# Reading a Nanobody Interface on an MxaD Family Protein

Let's begin with the surface that the binder covers. Our target is an MxaD family protein, and this patch brings together several strands, neighbouring loops and part of a helix. Like most protein surfaces, it mixes charged, polar and nonpolar groups.

Here is the target: MKATVSVELSLPHSLETIWALVGPFETMQTWFPGIIDIRIEGTGIGTIRHLTMSDGAIFSDQLTQQSNHQYSYTIVAGEVPFENYLGTVSVIGDNGSSLLKYHATIDVSEENHEPSVAFLSELYTNAFGNVKGMLAKT

And here is our starting nanobody: QVQLVESGGGLVQPGGSLRLSCAASGFTLSDYNMNWYRQVPGQGLEWVTSILVDGKIYYADSVKGRFTVSRDNPKSTVSLQMNSLKPEDTGVYYCMARLAGSIFKKHWGQGTQVTVSS

Here is the predicted structure of the unmutated complex.
Amino acid sequence: MKATVSVELSLPHSLETIWALVGPFETMQTWFPGIIDIRIEGTGIGTIRHLTMSDGAIFSDQLTQQSNHQYSYTIVAGEVPFENYLGTVSVIGDNGSSLLKYHATIDVSEENHEPSVAFLSELYTNAFGNVKGMLAKT
Amino acid sequence: QVQLVESGGGLVQPGGSLRLSCAASGFTLSDYNMNWYRQVPGQGLEWVTSILVDGKIYYADSVKGRFTVSRDNPKSTVSLQMNSLKPEDTGVYYCMARLAGSIFKKHWGQGTQVTVSS
């Protein structure tokens, strides 16, 4: 079955400030908590980031789309209970306020649906909480 | 019944050492990536170290060179040797097991208190 996970956070910062932190595909570890090792292969569209998480989980993500203040990626390797992951990070700006978004779609079994949605939702929520804390210090 | 039980916590002076133990039961330890976390008062849960099923070991920067993790799969135990302890190492230390190949199968221990104070 298909599932969607979306997390949004409004921040009192310019779009450019937020995107400087979250926009580079290759430096995800600077803002996304729990990444203990990262290795990059390639450049531009098709770049792969190999992530090792603090709990031992391993993911290889591939950049598939990039535009102004948005990028999308797939998971090309990892022991996840879902398929066809498409993740999108984006920022929509306004005068002095911006909306940071993380959106994902997956194909998943009925058994793993609720656990997968909860996992991704908590993961993105924790990451955006960290971004908020980092930007508040500037 | 799955259980993780931490032990070996206590009060120690700065510069001292402690050895924590995590005893596992109800599952095959060799199938699990094993982790130590700590809860520092007034701060969130902090990752300390991991020892994977393939033997790879990772440490948080704050503990590298001072802490050593090991596992004994036949005895179903994981150990954390903590040397050169500092007041900032004070907290409740938790053992966590994650089944290799599954992002959902986690087991947490109850925690053991470590206090570093003169």

Every structure and binding effect you will meet is computed, and none has been measured. Residues are numbered sequentially along each chain, without an antibody scheme. Each round makes a substitution in the best design so far, which I call the baseline.

## 1. I103L

When introduced into the binder's CDR3 loop, I103L is predicted to improve binding. The starting design has no reliable placement on the target, whereas the variant settles with Leu103 against target Phe59 and Phe119.

Isoleucine and leucine are the same size, so shape is the likely explanation. Leucine branches farther from the backbone, which may suit the space beside these rings. Leu103 joins the baseline.

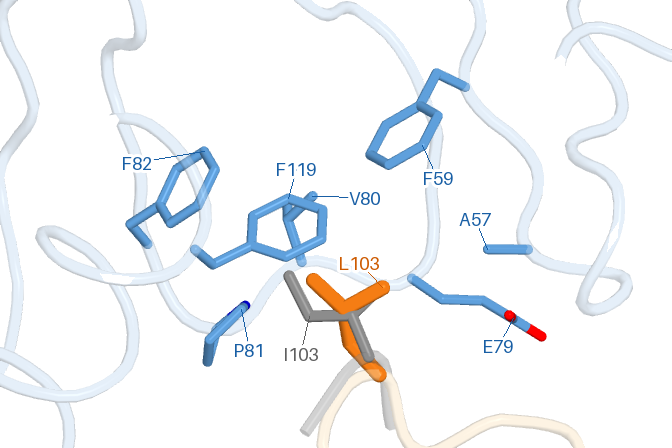
I103L, with the old side chain gray, the new one orange, and target residues, including Phe59 and Phe119, blue. Dashes in these pictures mark polar contacts in a single prediction; the text goes by what most predictions agree on, which may be fewer bonds.

## 2. L103Y

The L103Y mutant is expected to bind far less avidly than the baseline. Leucine rests against target Phe59 and Phe119, but with tyrosine the binder cannot be placed with confidence. A rigid ring with a polar tip may fit poorly here, even among aromatic neighbours. We keep leucine.

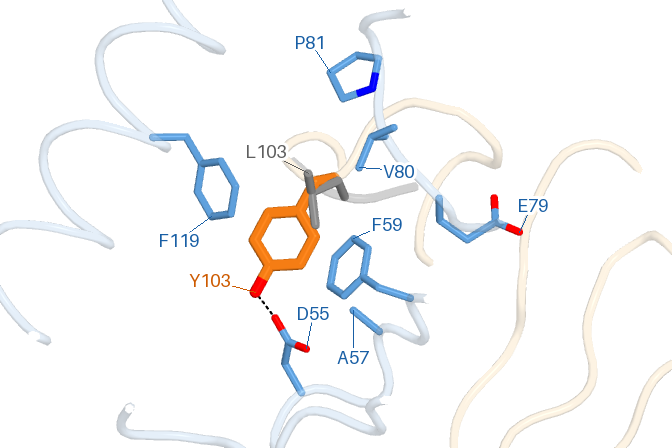
L103Y, with target residues including Phe59, Val80, Pro81 and Phe119.

## 3. S50V

Once S50V is made in CDR2, the modelled interaction is strengthened. Binder Ser50 forms a hydrogen bond to the backbone of target Ser54. Valine gives that up and only grazes target Ile36 and Ser54.

Such light contact doesn't readily explain the gain. Perhaps the serine's bond fails to repay the cost of taking its hydroxyl out of water. We carry Val50 forward alongside Leu103.

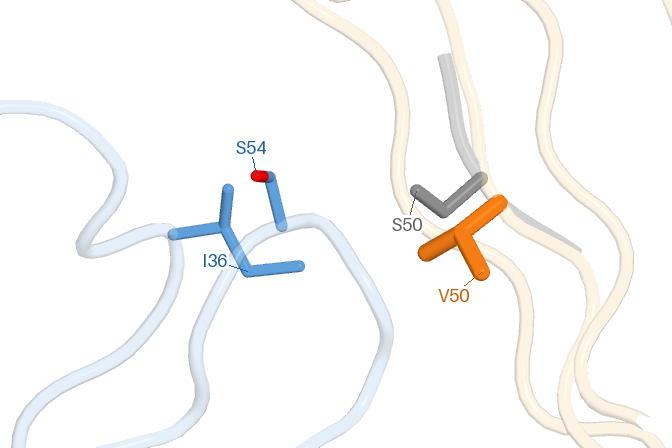
S50V beside target Ile36 and Ser54.

## 4. F104T

Once F104T is made in CDR3, the binder is predicted to grip much more loosely than the baseline does. Phe104 lies against the target's loop residue Pro81 and its helix residues Pro115, Ser116 and Phe119. Threonine yields no dependable complex, plausibly because it is too small and polar to cover that surface. Phenylalanine stays.

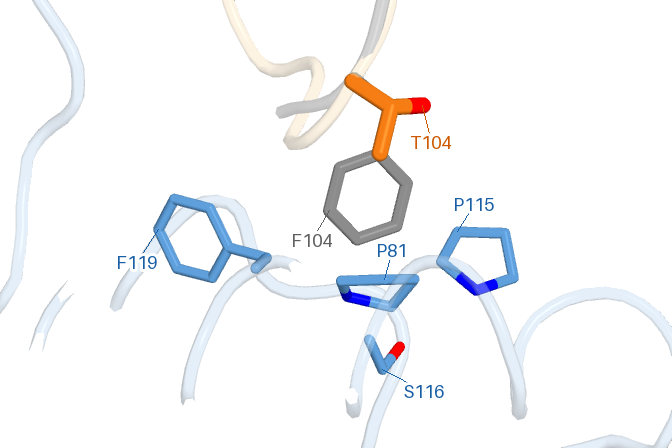
F104T laid onto the baseline's pose, with target Pro81, Pro115, Ser116 and Phe119.

## 5. L103Y

When introduced into the binder that now carries Val50, L103Y severely impairs computed binding. Again, leucine's packing against target Phe59 and Phe119 gives way to an uncertain placement. The gain in CDR2 apparently cannot offset a tyrosine here, and the baseline stands.

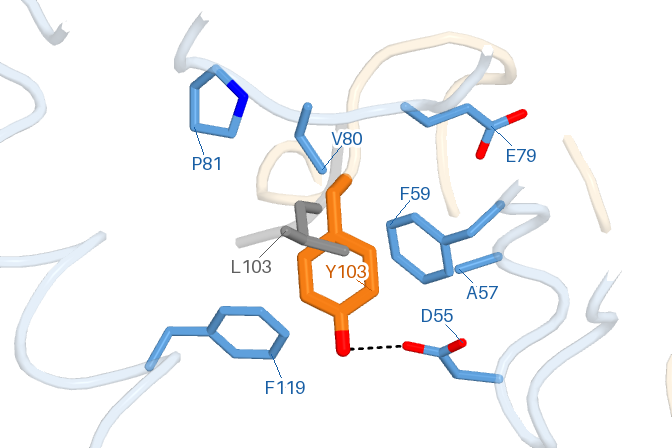
L103Y shown with target Phe59, Phe119 and nearby residues.

## 6. R98V

The R98V mutant is predicted to bind far less avidly than the baseline. Consider what Arg98 does from its place in CDR3. It hydrogen bonds to the backbone of target Asp55 and Gly56, leans against Asp55 and Ala57, and forms salt bridges with Asp55 and Glu79.

Valine's side chain is short, uncharged and unable to donate hydrogen bonds, which may be why no convincing complex emerges. We retain arginine.

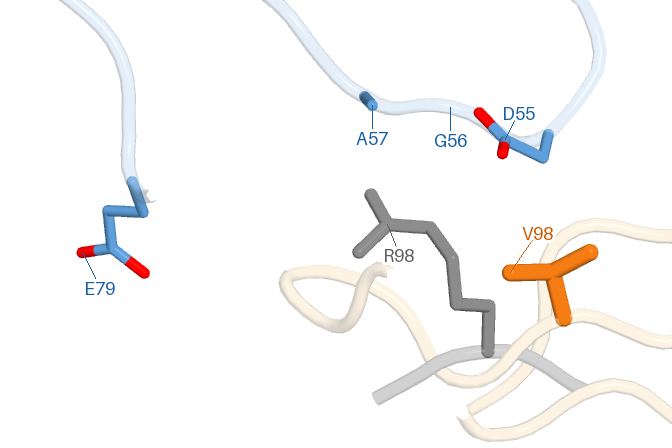
R98V near target Asp55, Gly56, Ala57 and Glu79.

## 7. F104Y

Once F104Y is made, the computed interaction is badly undermined. Tyrosine adds only a hydroxyl to the ring that meets target Pro81, Pro115, Ser116 and Phe119, yet the binder's position becomes unreliable. My inference is that the hydroxyl lacks either room or a suitable partner. Phe104 remains.

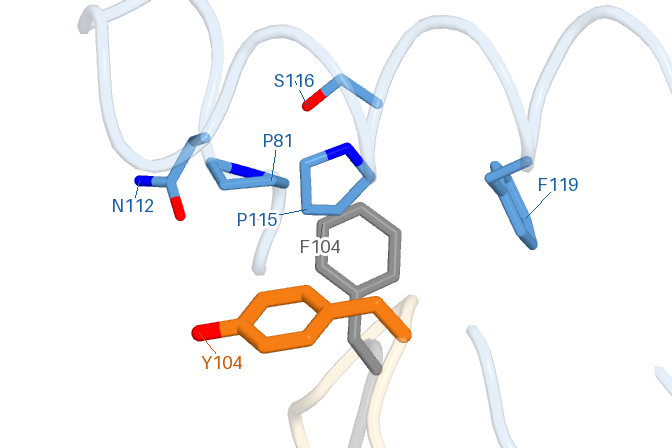
F104Y with target Pro81, Asn112, Pro115, Ser116 and Phe119.

## 8. R98L

Once R98L is made, the binder is expected to hold the target much more loosely than the baseline does. Leucine could imitate arginine's hydrocarbon stem, but it cannot pair with target Asp55 and Glu79, and the variant finds no clear seat. Nonpolar packing alone seems insufficient, so arginine stays.

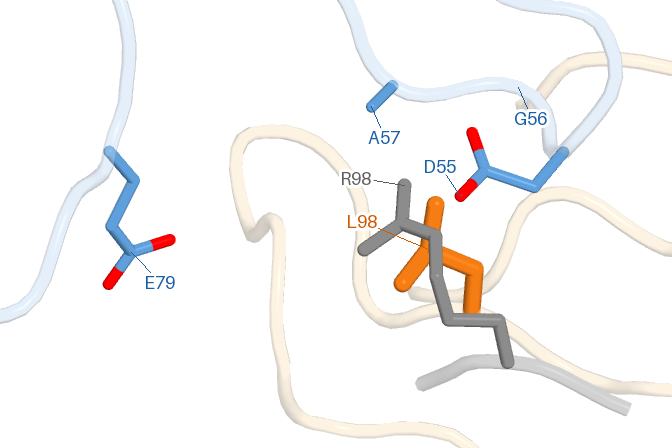
R98L beside target Asp55, Gly56, Ala57 and Glu79.

## 9. R98Y

When introduced into this binder, R98Y is predicted to impair binding greatly. Tyrosine is large and can donate a hydrogen bond, but it leaves the docking unresolved. A stiff, neutral ring probably cannot replace a flexible, charged chain reaching toward target Asp55 and Glu79. The baseline is unchanged.

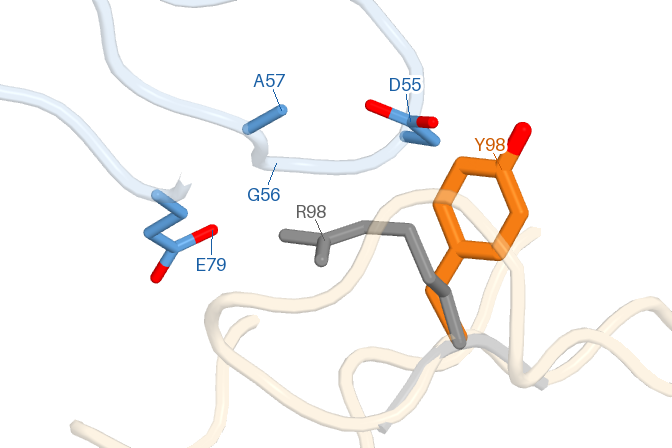
R98Y laid onto the baseline's pose, with target Asp55, Gly56, Ala57 and Glu79.

## 10. F104Q

The F104Q mutant is computed to bind much less avidly than the baseline. We exchange a ring lying against target Pro81 and the helix for a flexible amide, and get no trustworthy arrangement. Glutamine reaches farther than threonine, but its polarity presumably suits this largely nonpolar patch poorly. We set it aside.

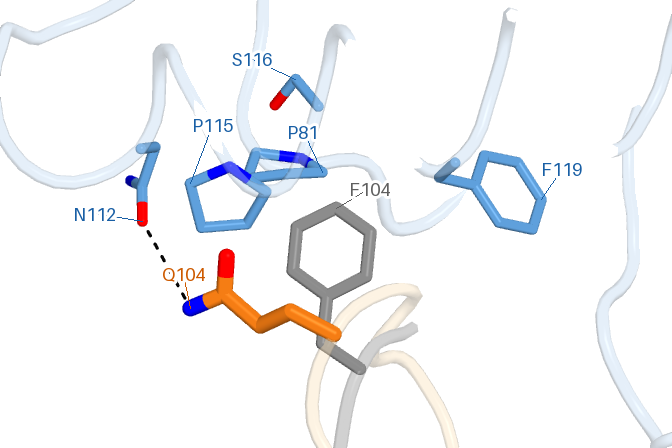
F104Q near target Pro81, Asn112, Pro115, Ser116 and Phe119.

## 11. F104L

Once F104L is made, the predicted interaction is sharply weakened. Leucine keeps the position hydrophobic, and still the binder has no well-defined placement. That suggests target Pro81, Pro115 and Phe119 favor phenylalanine's broad, flat face, and aromatic rings do often stack well on prolines. We stay with Phe104.

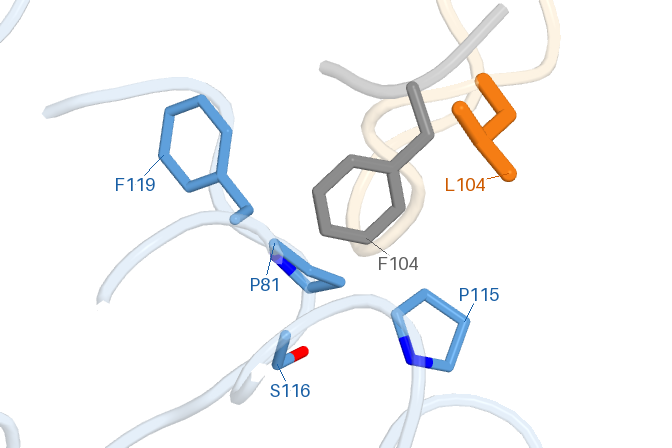
F104L beside target Pro81, Pro115, Ser116 and Phe119.

## 12. L103F

Once L103F is made, the modelled grip is far looser than the baseline's. Where leucine nestles against target Phe59 and Phe119, phenylalanine leaves the complex in doubt. This ring has no hydroxyl, so bulk or shape may be the difficulty it shares with tyrosine. Leucine is retained.

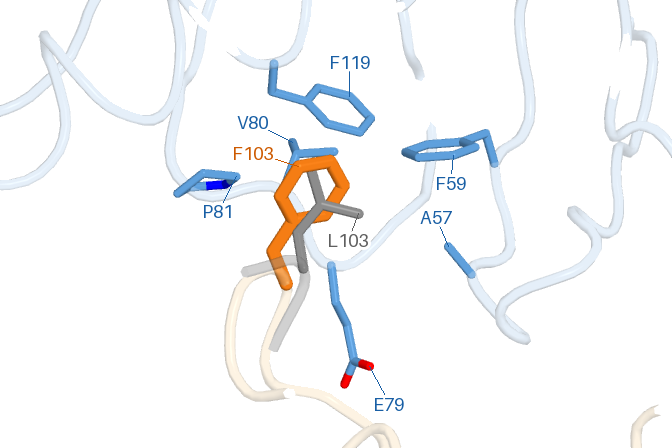
L103F with target residues including Phe59, Val80, Pro81 and Phe119.

## 13. N33S

When introduced into CDR1, N33S has essentially no effect on predicted binding. Both asparagine and serine hydrogen bond to the backbone of target Asp55, so either seems able to do this job.

Elsewhere, binder Met96 and Lys106 gain packing against target Asp55, and binder Arg98 against target Gly56. Notice that these extra contacts bring no clear benefit. The baseline keeps Asn33.

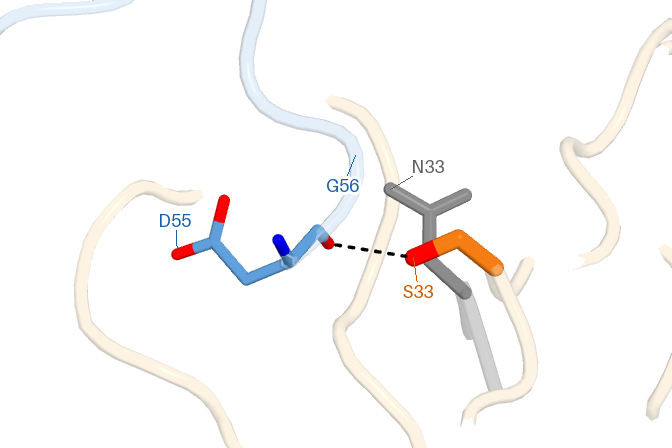
N33S next to target Asp55 and Gly56.

## 14. A100G

The A100G mutant is expected to bind far less avidly than the baseline. Ala100, in CDR3, only brushes target Glu79, yet with glycine the binder's placement becomes uncertain. The contacts don't explain so large an effect. Glycine's flexibility may unsettle the loop that presents binder Arg98, Leu103 and Phe104. We keep alanine.

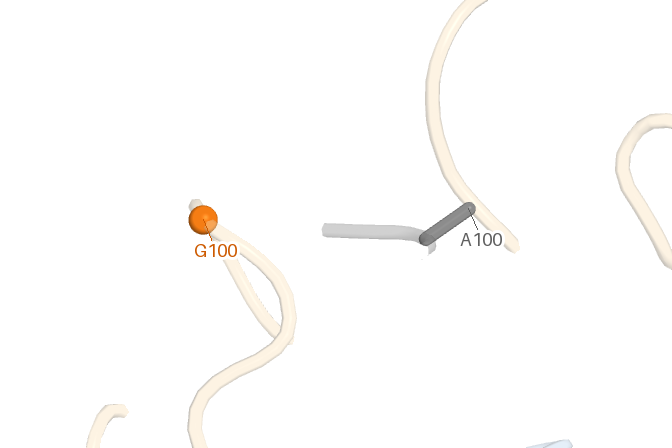
A100G laid onto the baseline's pose, with no target residue near enough to draw.

## 15. R98K

Once R98K is made, the modelled interaction is severely undermined. Lysine still packs against target Asp55 and forms a salt bridge with it. But it loses arginine's hydrogen bonds to the target backbone, the packing on Ala57 and the bridge to Glu79.

Positive charge alone therefore seems inadequate. Arginine's flat guanidinium group can bond in several directions at once, which may be what this loop needs. Arg98 stays.

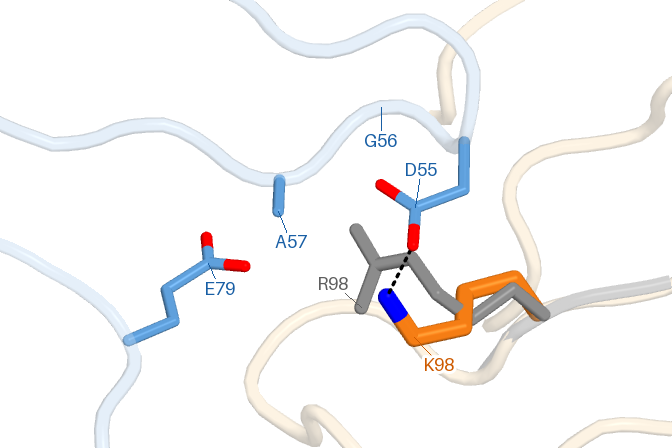
R98K with target Asp55, Gly56, Ala57 and Glu79.

## 16. N35T

Once N35T is made in CDR1, the binder is predicted to grip more tightly than the baseline does. Asn35 makes only glancing contact with target Ser54 and Asp55, while Thr35 hydrogen bonds to the Ser54 backbone. The shorter, branched side chain probably holds its hydroxyl at a useful distance and angle. Thr35 joins Val50 and Leu103 in the baseline.

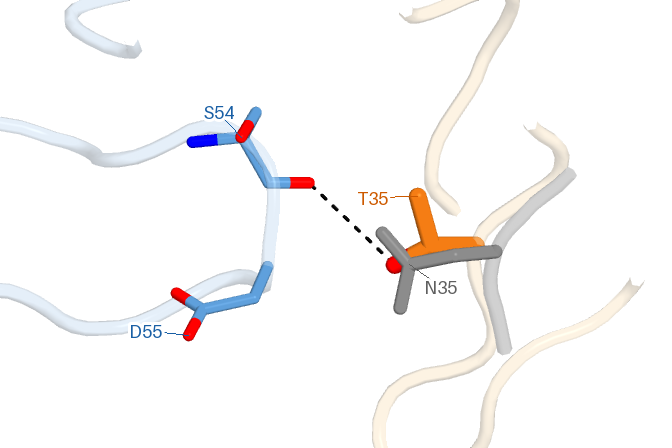
N35T beside target Ser54 and Asp55.

## 17. L103Y

When introduced into the Thr35 baseline, L103Y greatly impairs predicted binding. Leucine here touches target Phe59, Val80, Pro81 and Phe119. Tyrosine keeps the phenylalanines and reaches target Ala57, but loses Val80 and Pro81.

Farther away, binder Asn33 gains packing on target Gly56, and binder Tyr37 loses its hydrogen bond to target Ser54. The larger ring may be shifting the whole binder. We keep Leu103.

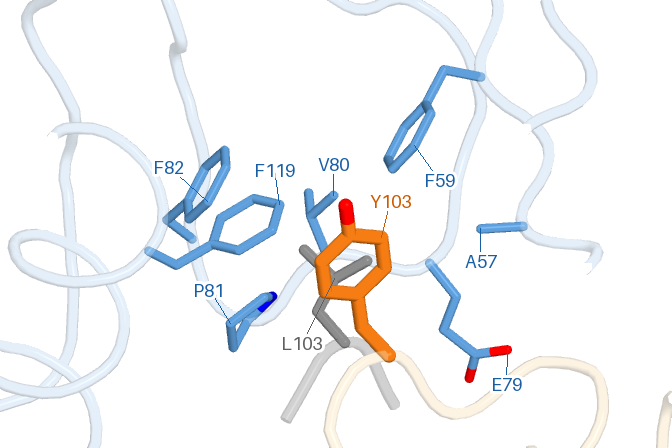
L103Y among target residues including Ala57, Phe59, Val80, Pro81 and Phe119.

## 18. G101K

The G101K mutant is expected to bind about as well as the baseline does. In CDR3, Gly101 uses its backbone to hydrogen bond with target Glu79, whereas lysine scarcely meets that residue. Binder Arg98 also loses its bond to the backbone of target Gly56.

The contacts don't explain why these losses cost so little. They do show that lysine near a glutamate need not form a salt bridge. Gly101 remains.

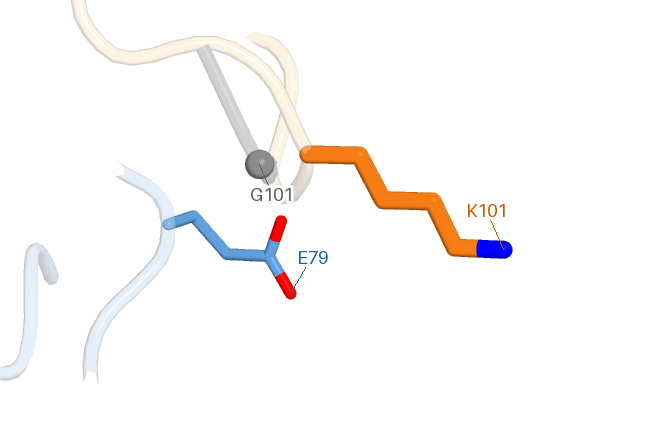
G101K beside target Glu79.

## What this target wants

The best design overall carries I103L, S50V and N35T. It is predicted to bind far better than the start, and its interface is modelled with confidence.

Here is its sequence: QVQLVESGGGLVQPGGSLRLSCAASGFTLSDYNMTWYRQVPGQGLEWVTVILVDGKIYYADSVKGRFTVSRDNPKSTVSLQMNSLKPEDTGVYYCMARLAGSLFKKHWGQGTQVTVSS

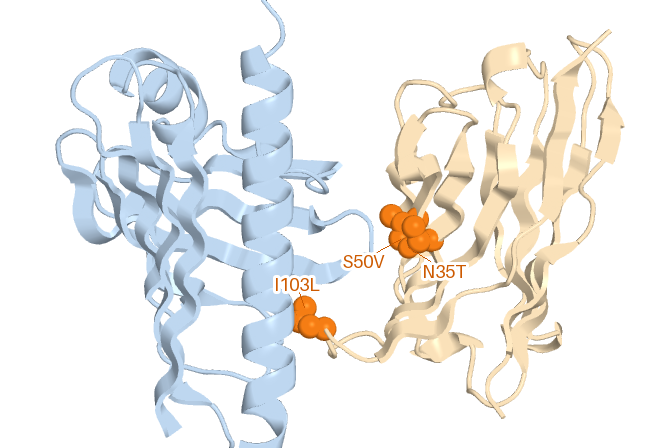
The whole final complex, with the target pale blue, the binder pale orange and the side chains changed from the start as orange spheres.

So what do the predictions favor? First, closely fitted nonpolar side chains in CDR3. Binder position 103 wants leucine against target Phe59, Val80, Pro81 and Phe119, and position 104 wants phenylalanine across target Pro81 and the helix.

Second, they favor polar partners for the target loop around Ser54 and Asp55. Binder Arg98 supplies charge and hydrogen bonds to the loop's backbone, and Thr35 bonds to that backbone too. At binder position 33, asparagine and serine serve about equally, while position 50 prefers valine to serine despite the lost hydrogen bond.

Other binder residues complete the interface, though no substitution tests them. Tyr37 and Trp47 bond to target Ser54, Tyr58 covers target Ile36, Asp37 and Thr52, and Met96 and Lys106 meet target Asp55.

Finally, the predictions disfavor isoleucine, phenylalanine or tyrosine at binder position 103, glycine at 100, and every replacement tried at 98 and 104. Position 101 tolerates lysine, but at these other CDR3 positions even a chemically close relative is predicted to weaken binding.